# Varying a minibinder against Death-on-curing protein

Our target is the Death-on-curing protein from Chloroflexota.

Target sequence: MRYLSKHDLMDLHAYVMLRYGGRLGVKSQDKITTALLAPQQVMFGAEMYHDLPSKAAALAFSLLKSRPFVSGNEATALIAVLRFLALNGADLNEETQADDLAEIIRSVGQSETSKNGLESWLRQRIRPEQQEAEPPSS

Starting binder: MEKFKLTKKEIKAAYLLLREEAEDEEEKKRLDKLYDEAIKKGKTVEFNGVEEFSEKEKEEFEKRYLK

Modelled complex:
């Protein structure tokens, strides 16, 4: 299992905001660190989240609820989840529509969907990533 | 982190979330224009500066995205 670093998350936030004209900014570095560690949270000597969908939900939920950035917390959480899936050889299925994807993220941020609801939504849509493009031969 | 590419679906989803967050109609119009350009031409948004990041953080982001 590969996890996002703080550098990775800051790069993702900067990419989204710079590309789409939002404001770059961090309100809380501690909340960034907490969100990045959430997928690996341990209780009673064992990890709380055991698979990719549950870990992805933990990451996104923590970002959406703690809101560590000045703006773009939802868009950043969306992209962070997608990158986390890709690091672990997965993506969302082709049937997932842009409106559905935006709505699930918004609903979690508005407390309309629980962490368990987000996990279930992801579990139904996560698939193994198609073969990566090979590097060109010499 | 390496450069990454978003699908048109993912770009649209991010745009919808940013647009809903926008503070006023002027910002919404700016986002609409940037989205249209991203879909039509595939233009890379140039880095024009950042506020609220440390000088070191801004420099690192610039090197990362301007390669």
């Amino acid at each position: 299992m590969r996890y996002l670093s703080k550098h990775d998350l800051m790069d993702l936030h900067a990419y989204v905001m710079l590309r789409y004209g939002g404001r770059l900014g961090v309100k809380s570095q501690d909340k960034i660190t907490t969100a990045l560690l959430a997928p690996q949270q341990v209780m009673f000597g064992a990890e709380m989240y055991h698979d990719l969908p549950s870990k992805a939900a933990a990451l996104a939920f923590s970002l959406l609820k703690s809101r560590p950035f000045v703006s773009g917390n939802e868009a950043t959480a969306l992209i962070a989840v997608l990158r986390f899936l890709a690091l672990n050889g997965a993506d969302l299925n082709e049937e997932t529509q842009a409106d559905d994807l935006a709505e699930i993220i918004r609903s979690v941020g508005q407390s309309e969907t629980s962490k368990n609801g987000l996990e279930s939504w992801l579990r139904q849509r996560i698939r193994p990533e198609q073969q990566e493009a090979e590097p060109p031969s010499s | 982190m390496e450069k990454f590419k978003l699908t048109k679906k993912e770009i649209k989803a991010a745009y919808l979330l940013l647009r809903e967050e926008a503070e006023d109609e002027e910002e919404k119009k700016r986002l609409d224009k940037l989205y249209d350009e991203a879909i039509k031409k595939g233009k890379t948004v140039e880095f024009n500066g950042v506020e609220e990041f440390s000088e070191k953080e801004k420099e690192e982001f610039e090197k990362r995205y301007l390669k």

Every structure and binding effect we discuss is computed, and none is measured.

## 1. p.Lys9Tyr + p.Leu17Ile + p.Arg30Thr + p.Tyr65Val

Binding-wise, this first variant is predicted to be impaired. In the starting binder, Leu17 nestles among target residues including Leu78 and Ile105, while Lys9 hydrogen-bonds to the target's backbone. The new design cannot be placed reliably, so we cannot tell which change hurts.

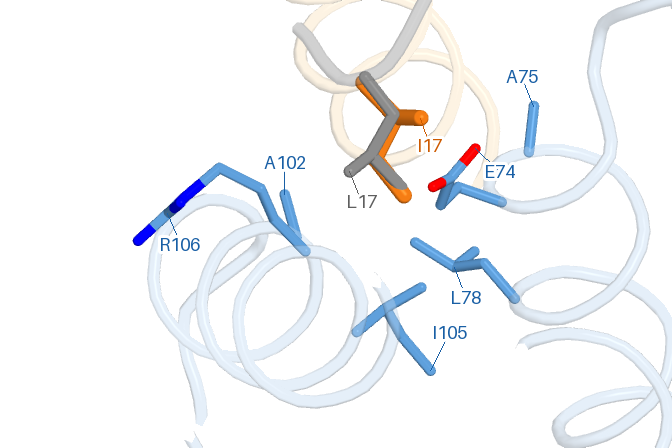
Here is p.Leu17Ile, old side chain gray and new one orange, with target residues including Leu78 and Ile105 in blue. Each close-up shows one of several predicted models, with close polar atoms joined by dashes; a bond that most other predictions lack is treated as absent in the text.

## 2. p.Glu21His + p.Glu51Arg

These changes, placed in the starting binder, shift predicted binding unfavorably. Binder His21 replaces a like-charge encounter with target Glu74 by a hydrogen bond, which sounds helpful. But it gives up target Ser71 and a backbone bond to Gly72, possibly the greater cost. Binder Arg51 also meets target Asp11, so blame is uncertain.

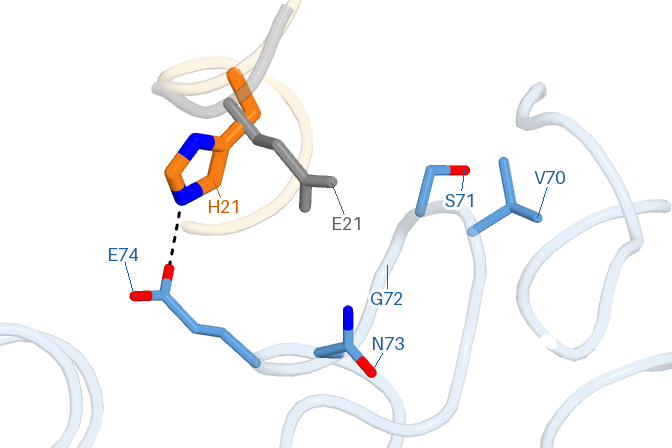
We see p.Glu21His beside target Ser71, Gly72 and Glu74.

## 3. p.Glu46Arg + p.Tyr65Asn

With this pair, the binder is predicted to hold the target about as firmly. Neither old residue has a steady partner. Binder Arg46 now bonds through its backbone to target Tyr15, and Asn65 touches target Arg23, without evident benefit. We keep the starting design.

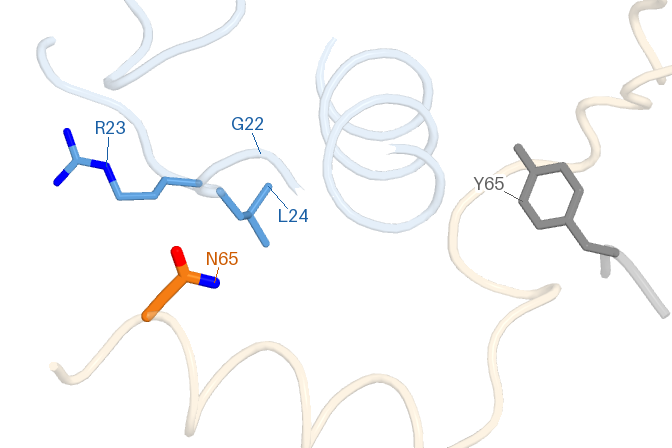
This is p.Tyr65Asn near target Arg23, with the old binder overlaid on the new pose.

## 4. p.Leu17Phe + p.Glu46Trp

Predicted binding for this variant is severely impaired. We get no trustworthy arrangement to inspect. An aromatic ring may be too bulky for the site binder Leu17 fills near target Leu78 and Ala102, though the tryptophan could also be responsible.

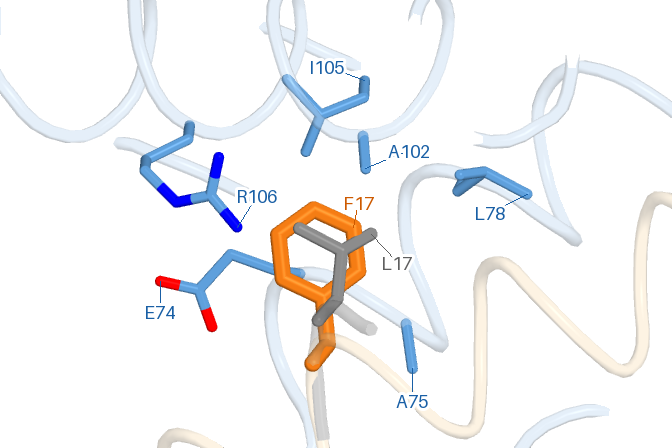
We see p.Leu17Phe among target Leu78, Ala102 and Ile105.

## 5. p.Ala14Ile + p.Leu31Ile

Putting these changes into the starting binder shifts modelled binding strongly in our favor. On the binder's first helix, Ala14 only grazes the target, whereas Ile14 reaches target Tyr20. On its second, position 31 moves from target Tyr20 to Gly21. Better hydrophobic cover of that ring is a plausible reason, but neither change is tested alone. We carry both forward.

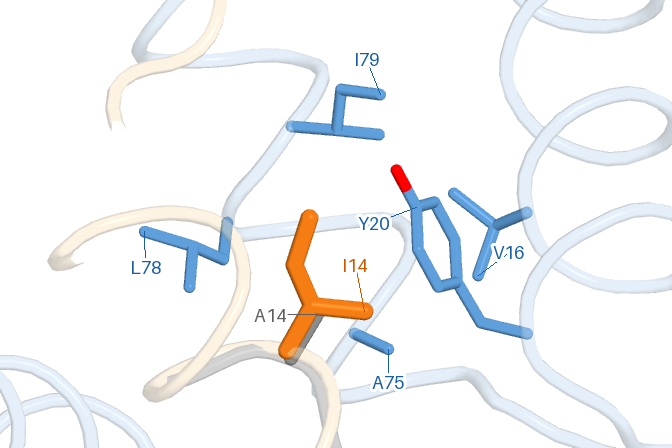
Here p.Ala14Ile appears with target Val16, Tyr20 and Ile79.

## 6. p.Arg30His + p.Phe47Ile

With these changes, we expect about the same grip as for the best design so far. Binder position 30 loses its hydrogen bond to the backbone of target Gly22. Binder position 47 releases target Asp11 and Leu12 but keeps Tyr15. The lost contacts seem dispensable, or offset by new packing elsewhere. We adopt neither change.

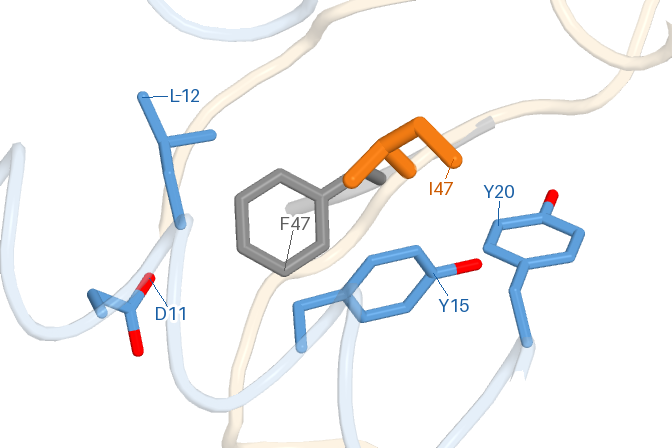
This is p.Phe47Ile beside target Asp11, Leu12 and Tyr15.

## 7. p.Glu10Lys + p.Val50Pro

Binding-wise, this design is computed to be essentially unchanged. Binder Lys10 retains the packing against target Leu82 and adds a salt bridge to Asp91, while Pro50 touches target Asp11 as valine does. Notice that a new salt bridge guarantees no gain. We stay with design 5.

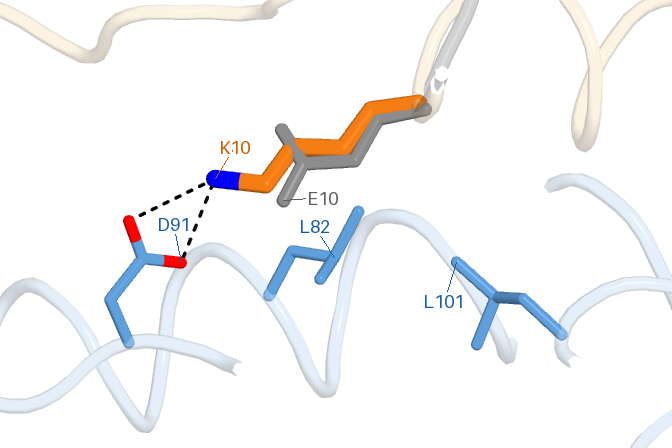
We see p.Glu10Lys with target Leu82 and Asp91.

## 8. p.Lys3Glu + p.Lys12Arg + p.Leu17Met + p.Glu57Ile

These changes, placed in the best design so far, leave predicted binding about where it is. Binder Met17 keeps most of leucine's partners, perhaps because it is hydrophobic and flexible. Binder position 12 still rests on target Ala98, position 3 stays marginal, and Ile57 picks up target Leu18. Nothing carries forward.

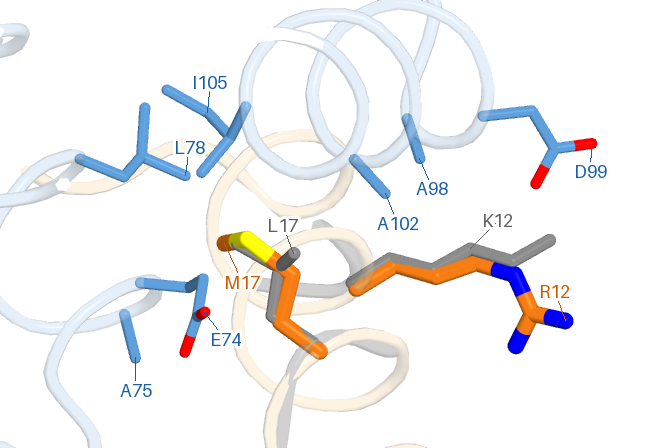
Here are p.Leu17Met + p.Lys12Arg near target Leu78, Ala98 and Ile105.

## 9. p.Glu2Arg + p.Lys9Met + p.Arg30Met + p.Glu57Arg

With this set, the modelled binder holds on about as firmly. Binder Met9 trades a hydrogen bond to target Glu94's backbone for packing around Ala98 and Leu101. Binder position 2 swaps salt bridges with target Arg2 and Arg83 for a bridge to Glu129. Binder Met30 lets go, while Arg57 reaches target Leu18. These trades may cancel, and design 5 stands.

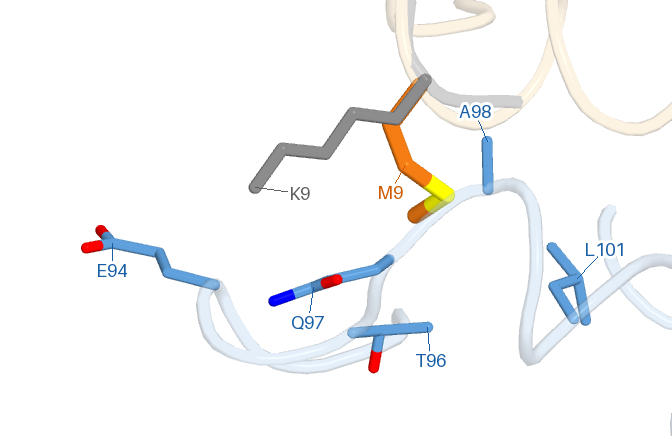
This is p.Lys9Met beside target Glu94, Ala98 and Leu101.

## 10. p.Lys9Arg + p.Glu10Lys + p.Phe47Val + p.Asn48Val

Predicted binding for this variant is improved. Binder position 9 moves its hydrogen bonding from the backbone of target Glu94 to that of Asn93 and Thr96, a job suited to arginine's multiple donors. Binder Lys10 bridges to target Asp91, and both loop valines lie against target Tyr15. That bridge brings no gain in design 7, so it probably isn't the whole story. This becomes the best design so far.

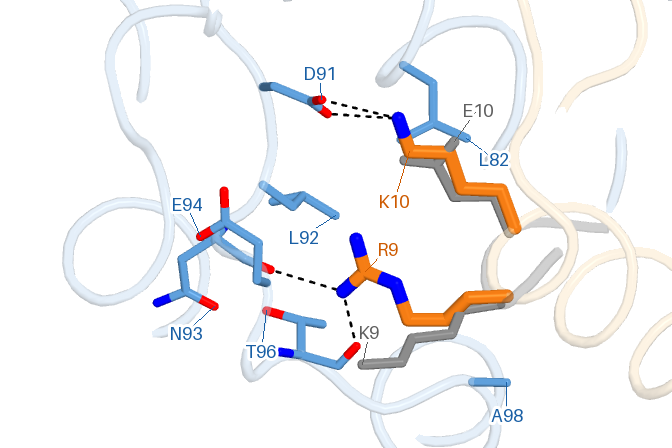
We see p.Lys9Arg + p.Glu10Lys facing target Asp91, Asn93 and Thr96.

## 11. p.Val47Ile + p.Tyr65Lys

Adding this pair shifts computed binding unfavorably. Unlike at the start, binder Tyr65 now lies against target Met10, His13 and Leu24, with hydrogen bonds to His13, Gly25 and Gln29. Lysine merely brushes target Leu24. That loss likely outweighs binder Ile47's added contact with target Ile79, and may explain why replacing the tyrosine is harmless in design 3.

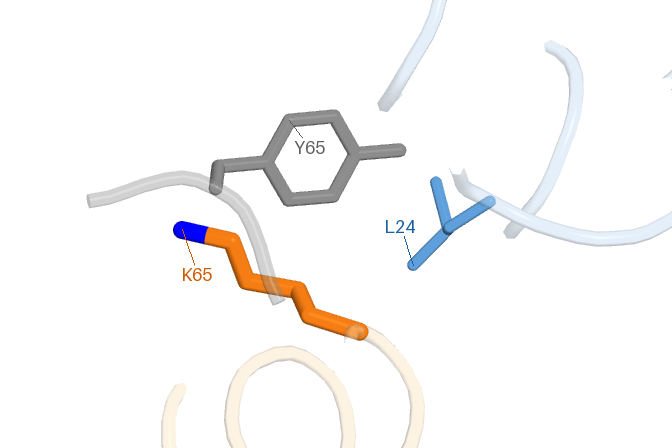
Here is p.Tyr65Lys near target Leu24, with the old binder superimposed on the new pose.

## 12. p.Phe4Ile + p.Lys10Glu + p.Lys12Ala + p.Ile14Met

With these changes to design 10, the binder is predicted to hold far less firmly. Binder Phe4 spans target Leu12, Ile79, Leu82, Arg83 and Ala86, but isoleucine keeps only Leu12. Binder Glu10 faces target Asp91 with a like charge, and Ala12 scarcely reaches target Ala98. Binder Met14 gains packing, apparently without making up the difference.

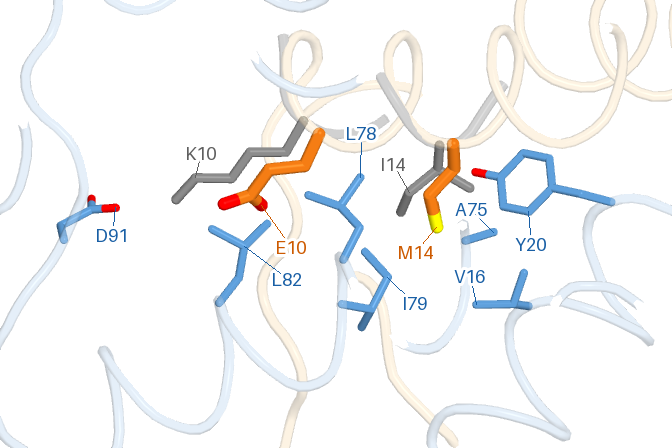
These are p.Ile14Met + p.Lys10Glu with target Tyr20, Ile79 and Asp91.

## 13. p.Phe4Ile + p.Lys12Gln + p.Ile31Phe + p.Phe53Ser

Binding-wise, we expect this variant to be greatly impaired. Binder Ile4 again covers less surface, and small, polar Ser53 abandons target Ala14, Tyr15 and Leu18. Contacts at binder positions 12 and 31 alter little, so the lost aromatic rings are our likeliest explanation.

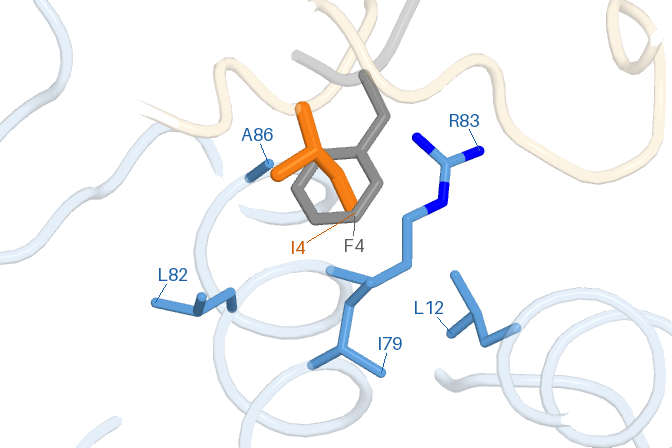
We see p.Phe4Ile among target Leu12, Leu82 and Arg83.

## 14. p.Leu17Ile + p.Ile31Phe + p.Leu34Phe + p.Leu66Lys

Placed in the best design so far, these changes shift predicted binding sharply for the worse. Binder Ile17 loses target Arg106, and Lys66 loses target Met10. Both new rings meet target Tyr20, while binder Ile11 and Ala38 stop packing there. Crowding may contribute, as may isoleucine's branching, but the contacts don't settle it.

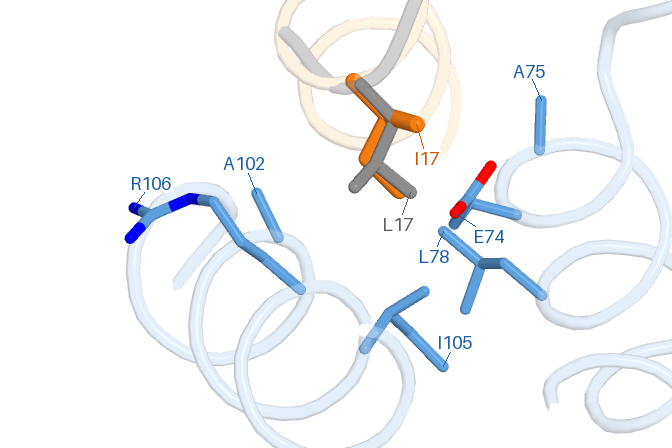
Here p.Leu17Ile appears with target Leu78, Ile105 and Arg106.

## 15. p.Glu20Asp + p.Glu46Lys + p.Phe53Val + p.Leu66Phe

With this set, the binder's modelled hold is weaker. The shorter binder Asp20 hardly reaches target Arg106, Val53 loses target Ala14, and Phe66 leaves target Met10. Binder position 46 makes little contact either way. Several modest losses probably add up, and we keep design 10.

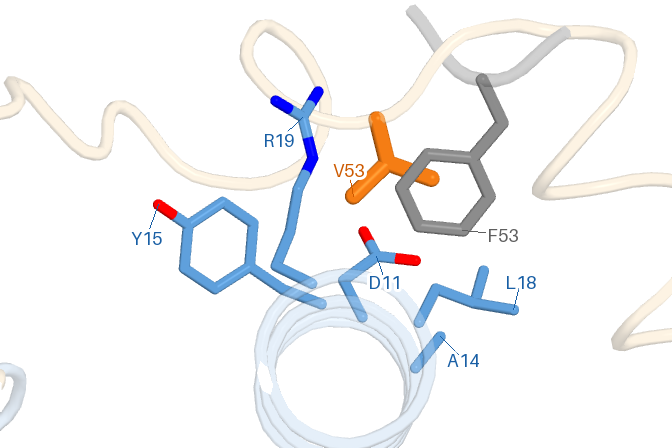
This is p.Phe53Val beside target Ala14, Tyr15 and Leu18.

## 16. p.Lys10Gly + p.Glu20Lys

Computed binding for this variant is impaired. Binder Gly10 forfeits the bridge to target Asp91 and most contact with Leu82, and glycine tends to loosen helices. Binder Lys20 puts a positive charge beside target Arg106. Either change could account for the drop.

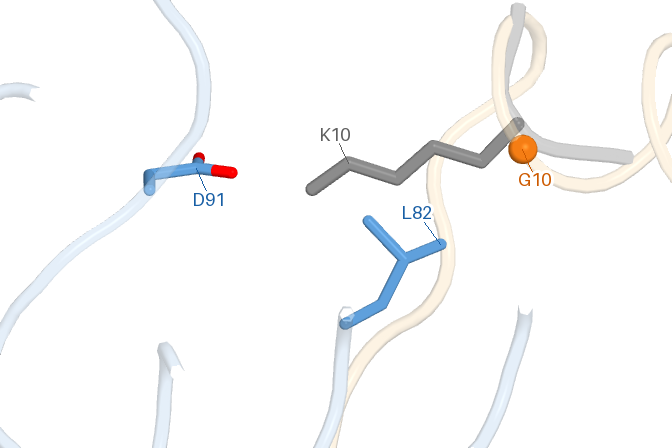
We see p.Lys10Gly opposite target Leu82 and Asp91.

## What this target wants from a binder

Design 10 is our overall best, predicted to bind far better than the start. It carries p.Lys9Arg + p.Glu10Lys + p.Ala14Ile + p.Leu31Ile + p.Phe47Val + p.Asn48Val.

Final binder: MEKFKLTKRKIKAIYLLLREEAEDEEEKKRIDKLYDEAIKKGKTVEVVGVEEFSEKEKEEFEKRYLK

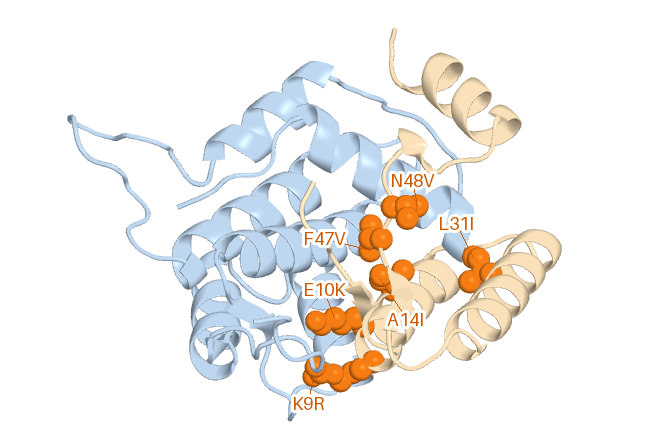
Here is the whole final complex, target pale blue and binder pale orange, with side chains that differ from the start as orange spheres.

Our changes always come in groups, so each lesson is an inference. On the binder's first helix, the predictions favor a hydrophobic side chain such as Ile14 against target Tyr20, and leucine at 17, with methionine tolerated, against target Leu78 and Ile105. Around these they favor matched polar groups: binder Arg9 and Glu21 bonding to the target's backbone, Lys10 facing target Asp91, and Glu20 beside target Arg106.

Elsewhere they favor aromatic rings on broad patches: binder Phe4 over target Leu12 and Ile79, Phe53 over target Ala14 and Leu18, and Tyr65 against target His13, with Leu66 alongside on target Met10. Binder position 47 seems to accept several hydrophobic side chains.

Finally, the predictions argue against removing those rings, placing like charges near target Asp91 or Arg106, putting isoleucine or phenylalanine at binder position 17, and crowding target Tyr20 with rings from the binder's second helix.